# A minibinder for a GNAT family acetyltransferase

The starting design is a 73-residue minibinder set against a GNAT family acetyltransferase from Tritrichomonadida.

Target: MSAAKDPVSFGPVDKSTVGLLKIIHRELLPVHYTENIYELIKQGQQAKGELAFYNNDTAVGEICYRLEDVDGVKKLYIMTLGVLTTYQRMGIATKLVNHALENANDATEVYLHVHVENEKAMKFYEKLGFKKGDLIEKYYKSLENGNAYVFSRPIKVE

Starting design: MTEYEKAAELINDLYAHPERWSEDEAGDLWLRIARALNDVPRDSPEGRFLQRARLAVQKFLQKNFGADFGSAQ

Predicted starting complex, target first:
Amino acid sequence: MSAAKDPVSFGPVDKSTVGLLKIIHRELLPVHYTENIYELIKQGQQAKGELAFYNNDTAVGEICYRLEDVDGVKKLYIMTLGVLTTYQRMGIATKLVNHALENANDATEVYLHVHVENEKAMKFYEKLGFKKGDLIEKYYKSLENGNAYVFSRPIKVE
Amino acid sequence: MTEYEKAAELINDLYAHPERWSEDEAGDLWLRIARALNDVPRDSPEGRFLQRARLAVQKFLQKNFGADFGSAQ
Repeated sequence: MSAAKDPVSFGPVDKSTVGLLKIIHRELLPVHYTENIYELIKQGQQAKGELAFYNNDTAVGEICYRLEDVDGVKKLYIMTLGVLTTYQRMGIATKLVNHALENANDATEVYLHVHVENEKAMKFYEKLGFKKGDLIEKYYKSLENGNAYVFSRPIKVE
Repeated sequence: MTEYEKAAELINDLYAHPERWSEDEAGDLWLRIARALNDVPRDSPEGRFLQRARLAVQKFLQKNFGADFGSAQ
């Protein structure tokens, strides 16, 4: 806990910051997104991103998410979440998830996929109230073991 | 050689010869500095140097390759 000030700040992914998102993804993600996906996030309409910054300067973490309408049920999907190792255990990932939830509009559920071997992420999301659901075989098609669990949590709409 | 020493050599090379650095190399350096910060206290002289350098590399990427570097166009 910072007594004087929080050194971490947040700002949107947009045309001025999408390059930073791509570099962080290079470090943190097991798979590559296409340029089309980054264009959607850059525009901030159907997919959105938020960056965390240390000392209002360099990017240290990200969350990307989208709003979905599945048969009239509105859901928030977390596409990616990551914080560079040096800046972990400062509550940044939790704050990034909370930012996405604050932008969930009328979505009643948040969900994501977690690789079956990523126990750290599973514990993180369980601490935030997510529950492990179905196993999706070969969800990550580019990985030899691409199996993932669906993790989900209700969102309080009020 | 420590991760700090490896990063410092590359940082100094970028400062001295910025025209030799590609977008991919500068992006890799930006990430290498972040990893080197794992090995030093953030408030140490080394930590402050790495943090300032990481910002400089970020600005270099934006100035020379645009804010949307790595995209077509």

The binder's second helix lies across the target's Ile23, Arg26, Glu27 and Thr86. Its third helix meets target Asp57 and Thr58, and its tail runs past target Gly19, Lys22 and Glu35. All structures and binding effects here are computer predictions, not measurements. Each step makes replacements in the working design, the best binder so far.

## Step 1: Gly70 and Ser71

The tail takes lysine in place of Gly70 and phenylalanine in place of Ser71. The glycine grazes the target's Lys22 and Glu35, while the serine hydrogen-bonds to both. Predicted affinity hardly moves, and neither replacement stays. The ring packs on target Ile23 and Arg26, a gain perhaps offset by lost hydrogen bonds and by the lysine's like charge near Lys22.

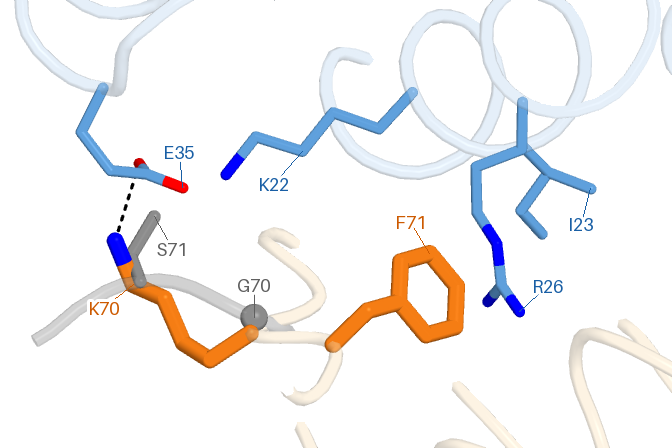
Lys70 and Phe71 (orange) near target Lys22, Ile23, Arg26 and Glu35 (blue), with the old residues (gray) laid onto the new pose. In every panel, a dashed line is a polar contact in that particular model; the text goes by what most predictions agree on, which may be fewer bonds.

## Step 2: Asp24

Helix 2 gets glutamate in place of Asp24, which only brushes the target's Arg26. Predicted affinity increases, and Glu24 is kept. It too scarcely reaches Arg26, so the contacts leave the gain unexplained.

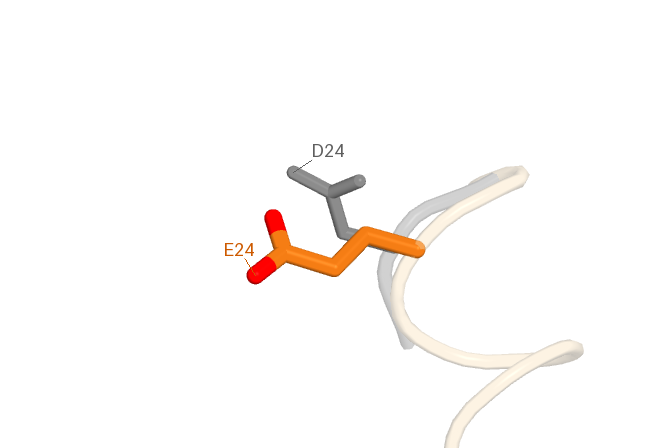
Glutamate in place of Asp24, with no target residue near enough to draw.

## Step 3: Asp28

Next comes tyrosine in place of Asp28, the helix 2 salt-bridge partner of target Arg26. Predicted affinity decreases sharply, so aspartate remains. No reliable pose emerges; a bulky, uncharged ring may suit this spot beside arginine poorly.

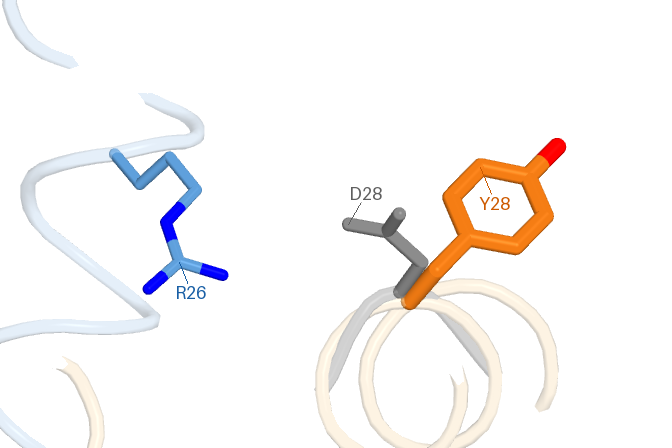
Tyrosine in place of Asp28, with target Arg26.

## Step 4: Ala34

This step puts glutamate in place of Ala34, whose helix 2 backbone hydrogen-bonds to target Thr86. A large decrease in predicted affinity rules it out. The binder cannot be placed with confidence, possibly because this close approach leaves little room for a long, charged side chain.

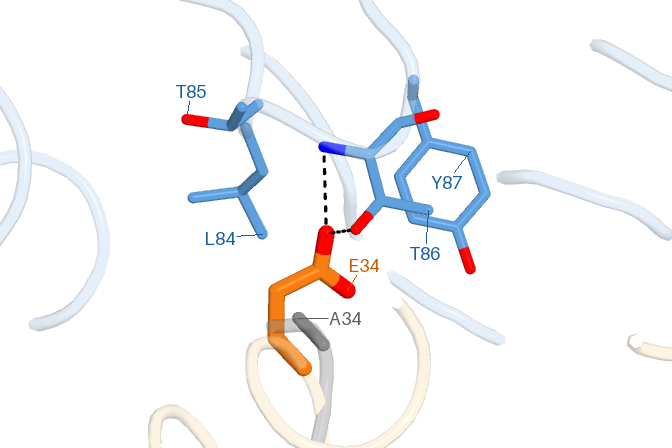
Glutamate in place of Ala34, with target Leu84, Thr85, Thr86 and Tyr87.

## Step 5: Gly27

Helix 2 takes leucine in place of Gly27, which has only glancing contact with target Ile23 and Arg26. Predicted affinity increases, and Leu27 joins the working design. It packs on both residues, probably filling space that glycine leaves empty. Binder Glu24 also gains a salt bridge to Arg26.

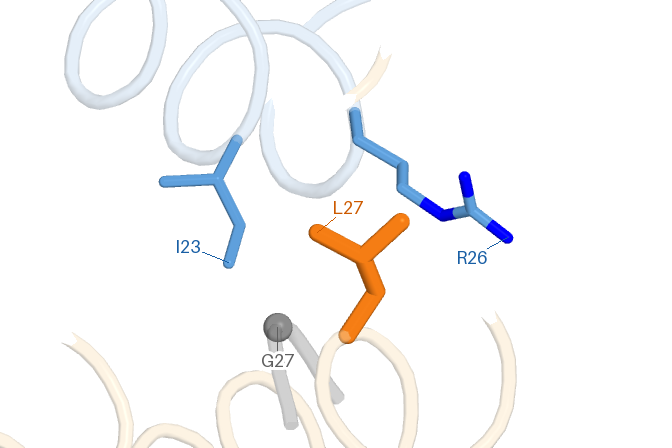
Leucine in place of Gly27, with target Ile23 and Arg26.

## Step 6: Ala72

The tail receives glutamine in place of Ala72, whose backbone hydrogen-bonds to target Glu35. With predicted affinity about level, alanine stays. Glutamine retains that bond and packs on target His32, but binder Asn38 loses its hydrogen bond to target Thr86, perhaps cancelling the gain.

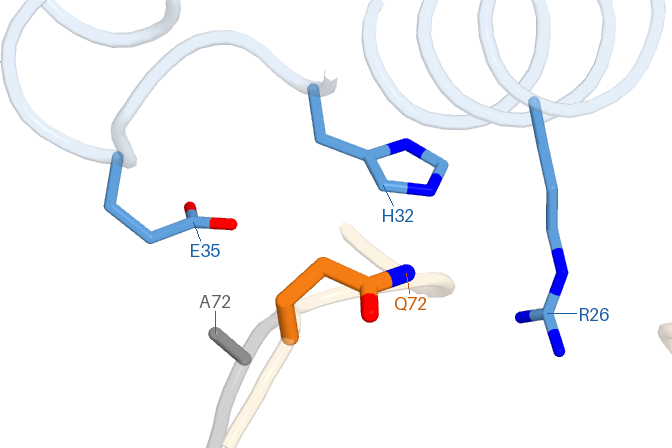
Glutamine in place of Ala72, with target Arg26, His32 and Glu35.

## Step 7: Trp30

The replacement is phenylalanine in place of Trp30, which packs from helix 2 onto target Ile23 and Leu84. Predicted affinity decreases, and tryptophan is retained. Phenylalanine touches Ile23 but misses Leu84, suggesting that the larger ring is needed to span this hydrophobic patch.

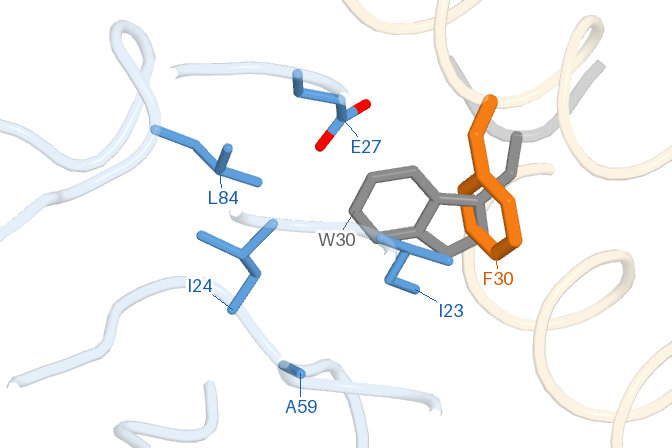
Phenylalanine in place of Trp30, with target Ile23, Ile24, Glu27, Ala59 and Leu84.

## Step 8: Phe69 and Ala72

The tail takes asparagine in place of Phe69, which rests on target Gly19, Leu20 and Ile23, and methionine in place of Ala72, backbone-bonded to target Glu35. Predicted affinity decreases steeply, and both are discarded. There is no dependable pose. Losing the ring's hydrophobic packing is a plausible cause, though the two effects cannot be separated.

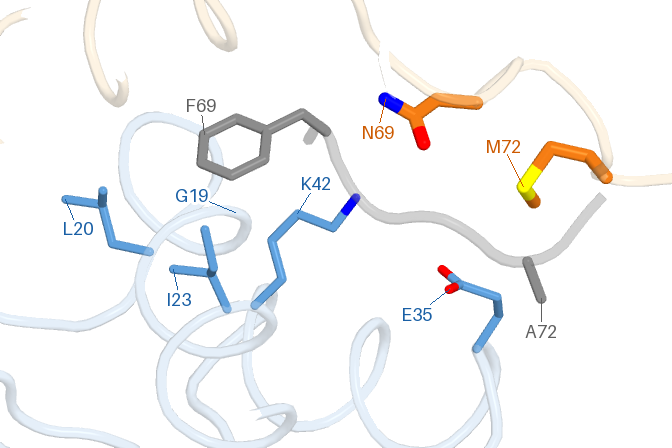
Asn69 and Met72 laid onto the earlier design's pose, with target Gly19, Leu20, Ile23, Glu35 and Lys42.

## Step 9: Glu24

Helix 2 gets arginine in place of Glu24, reversing a charge that pairs with target Arg26. Predicted affinity is essentially unchanged, and glutamate stays. Arginine finds no lasting contact, while binder Trp30 gains hydrogen bonds to target Ile23 and Glu27. The salt bridge seems dispensable.

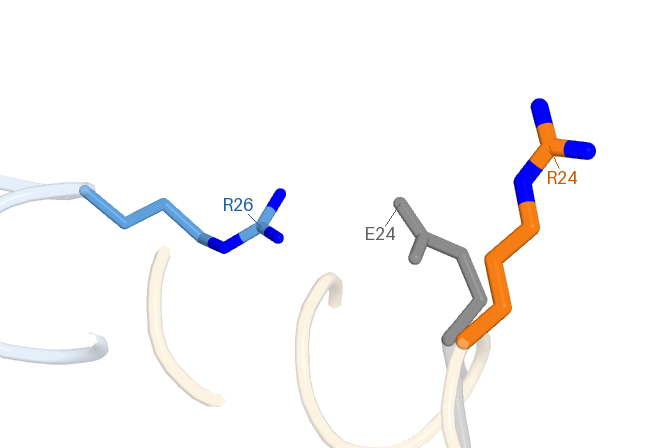
Arginine in place of Glu24, with target Arg26.

## Step 10: Leu55 and Ala67

This step combines asparagine in place of Leu55, which packs from helix 3 onto target Asp57, with proline in place of Ala67, a tail residue touching target Ser16 and backbone-bonded to Gly19. Predicted affinity increases, and both carry forward. Asparagine makes little contact, and proline preserves alanine's contacts. Proline may stiffen the tail, or a polar residue may better suit Asp57's surroundings; neither is tested alone.

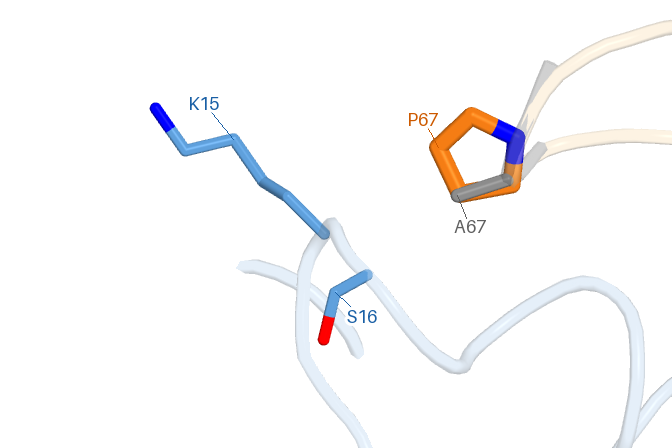
Proline in place of Ala67, with target Lys15 and Ser16.

## Step 11: Ala72

The tail now gets arginine in place of Ala72, whose backbone still bonds to target Glu35. The result is an increase in predicted affinity, and Arg72 is adopted. It only skims Glu35, so direct contacts offer no explanation, although longer-range attraction to that acid is possible.

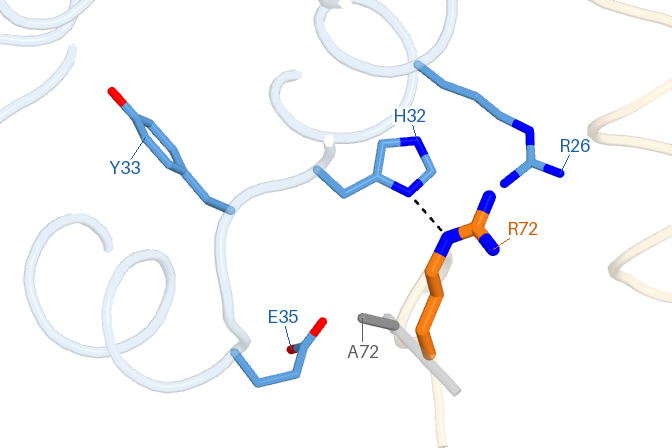
Arginine in place of Ala72, with target Arg26, His32, Tyr33 and Glu35.

## Step 12: Arg54

Helix 3 takes methionine in place of Arg54, currently salt-bridged to target Glu27. Predicted affinity increases, bringing Met54 into the working design. It packs on target Thr58, Leu84 and Tyr87, while binder Arg35 takes over the bridge to Glu27. This largely nonpolar patch probably prefers an uncharged, flexible chain.

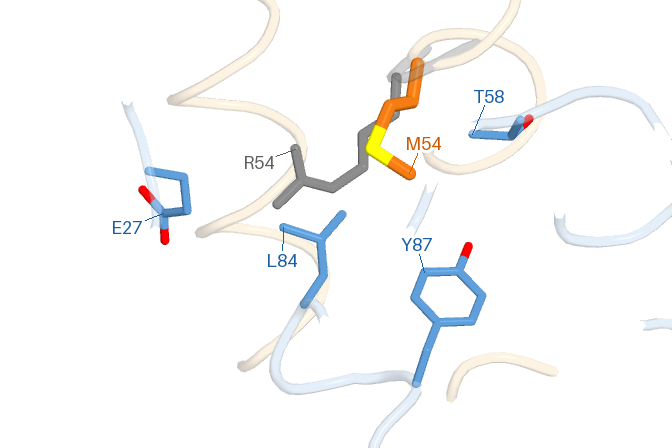
Methionine in place of Arg54, with target Glu27, Thr58, Leu84 and Tyr87.

## Step 13: Gln58 and Asp68

The replacements are glutamate in place of Gln58, which packs from helix 3 onto target Leu20 and Thr58, and proline in place of Asp68. That tail aspartate touches target Val18 and bridges to Lys22 and Lys42, near the acidic Glu35 and Glu39. Predicted affinity decreases greatly, and both are dropped. The pose becomes uncertain. Lost salt bridges, a constrained backbone or new charge near target Asp57 could each contribute.

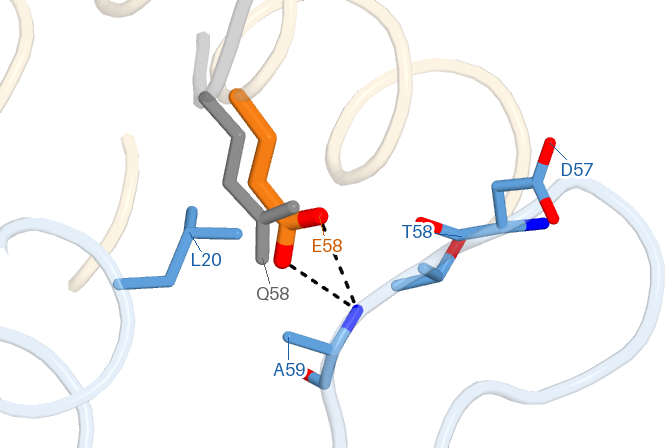
Glutamate in place of Gln58, with target Leu20, Asp57, Thr58 and Ala59.

## Step 14: Arg42 and Asp68

Here the binder has methionine in place of Arg42 and tryptophan in place of Asp68. The loop arginine hydrogen-bonds to target Thr86's backbone and packs on Tyr87; the aspartate bridges to target Lys22 and Lys42. A large decrease in predicted affinity leaves the working design as it is. Methionine packs on target Tyr54, Thr86 and Tyr87, and tryptophan spreads over Val18, Tyr38 and nearby charged residues. Together, their packing apparently cannot make up for the lost polar bonds.

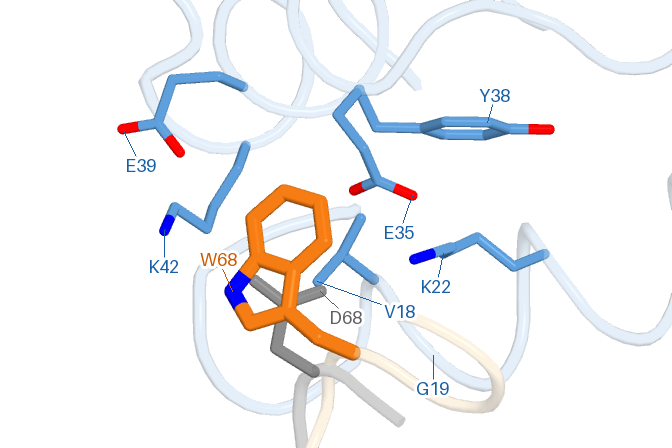
Tryptophan in place of Asp68, with target Val18, Gly19, Lys22, Glu35, Tyr38, Glu39 and Lys42.

## Step 15: Gln58

Helix 3 receives threonine in place of Gln58, which lies against target Leu20 and Thr58. Predicted affinity holds roughly steady, and glutamine stays. The shorter side chain keeps only the Leu20 contact, which seems to suffice.

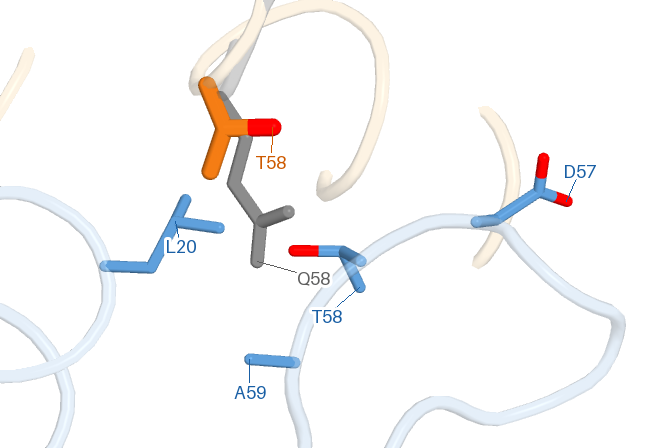
Threonine in place of binder Gln58, with target Leu20, Asp57, Thr58 and Ala59.

## Step 16: Leu31

Helix 2 gets asparagine in place of Leu31, which packs on target Arg26 and Glu27. Little changes in predicted affinity, so the replacement is set aside. Asparagine hydrogen-bonds to both residues, apparently an even trade for leucine's packing.

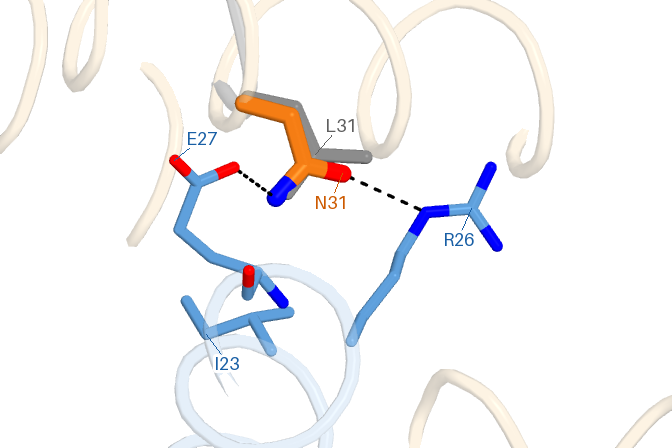
Asparagine in place of Leu31, with target Ile23, Arg26 and Glu27.

## Step 17: Leu27 and Leu31

The same helix takes isoleucine in place of Leu27, which packs on target Ile23 and Arg26, and alanine in place of Leu31, which lies on Arg26 and Glu27. Predicted affinity increases, and both are kept. Isoleucine maintains the packing, alanine hardly reaches Glu27, and binder Trp30 now rests on that glutamate. The pair may let the helix settle better, but their separate shares are unknown.

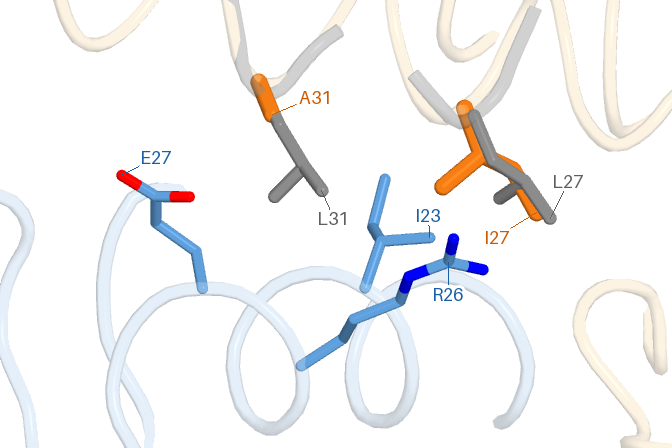
Isoleucine and alanine in place of Leu27 and Leu31, with target Ile23, Arg26 and Glu27.

## Step 18: Asp68

The tail takes tryptophan in place of Asp68, this time alone, at the position that bridges to target Lys22 and Lys42. Predicted affinity decreases, and aspartate remains. Tryptophan packs on Lys42 and makes a backbone hydrogen bond to Lys22, but these lysines probably prefer a negative charge.

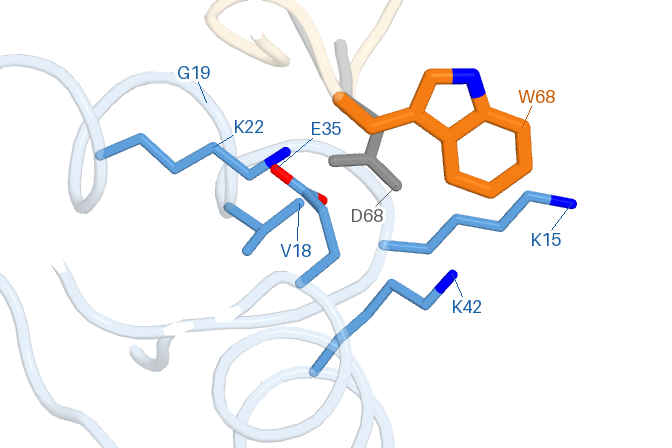
Tryptophan in place of Asp68, with target Lys15, Val18, Gly19, Lys22, Glu35 and Lys42.

## Step 19: Lys59

Helix 3 gets leucine in place of Lys59, which just grazes target Asn56. Predicted affinity stays about the same, and lysine is retained. Leucine makes no persistent contact, suggesting that this position lies outside the main interface.

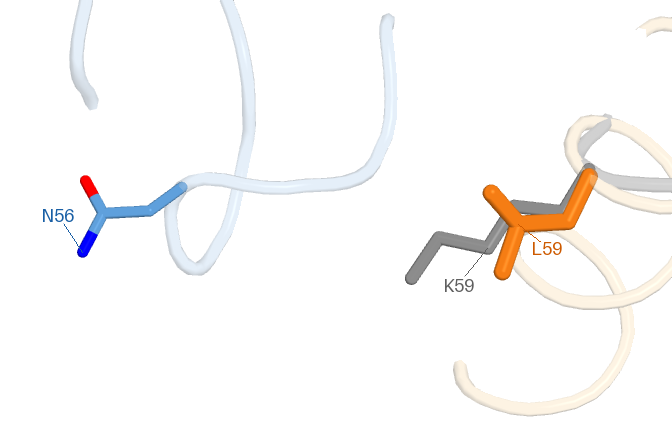
Leucine in place of Lys59, with target Asn56.

## The final design

The best design is the one from step 17, carrying Glu24, Ile27, Ala31, Met54, Asn55, Pro67 and Arg72. Its predicted affinity is far above that of the start, and its interface is modelled with confidence.

Final design: MTEYEKAAELINDLYAHPERWSEEEAIDLWARIARALNDVPRDSPEGRFLQRAMNAVQKFLQKNFGPDFGSRQ

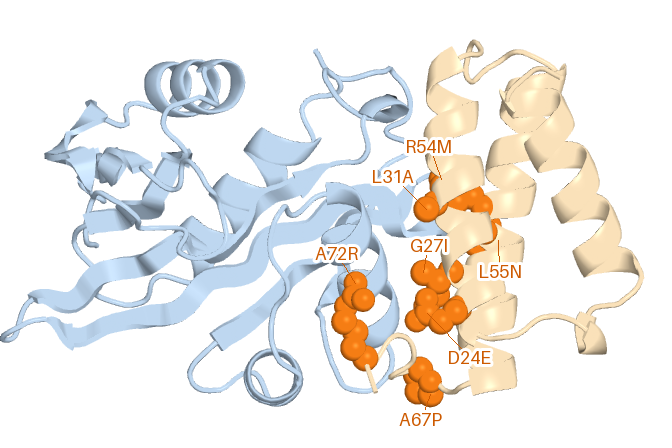
The final complex, with the target pale blue, the binder pale orange and side chains that differ from the start as orange spheres.

## What this target wants

The predictions favor a hydrophobic center: a branched side chain at binder position 27 against target Ile23 and Arg26, tryptophan at 30 spanning target Ile23 and Leu84, and methionine at 54 against target Thr58, Leu84 and Tyr87. Binder Phe69, on target Gly19, Leu20 and Ile23, probably belongs here too, though it is never replaced alone.

Around that center, they favor aspartate at binder positions 28 and 68, toward the target's Arg26 and its Lys22 and Lys42 respectively, and alanine at 34. Glu24 and Arg72 help the binder for unclear reasons. Binder Arg42, bonded to target Thr86, looks worth preserving, on the evidence of a paired replacement only. Positions 24, 31, 58 and 59 tolerate some variation.

The predictions weigh against a smaller ring at binder position 30, a long acid at 34, and aromatic bulk in place of either aspartate, even when that bulk brings new packing.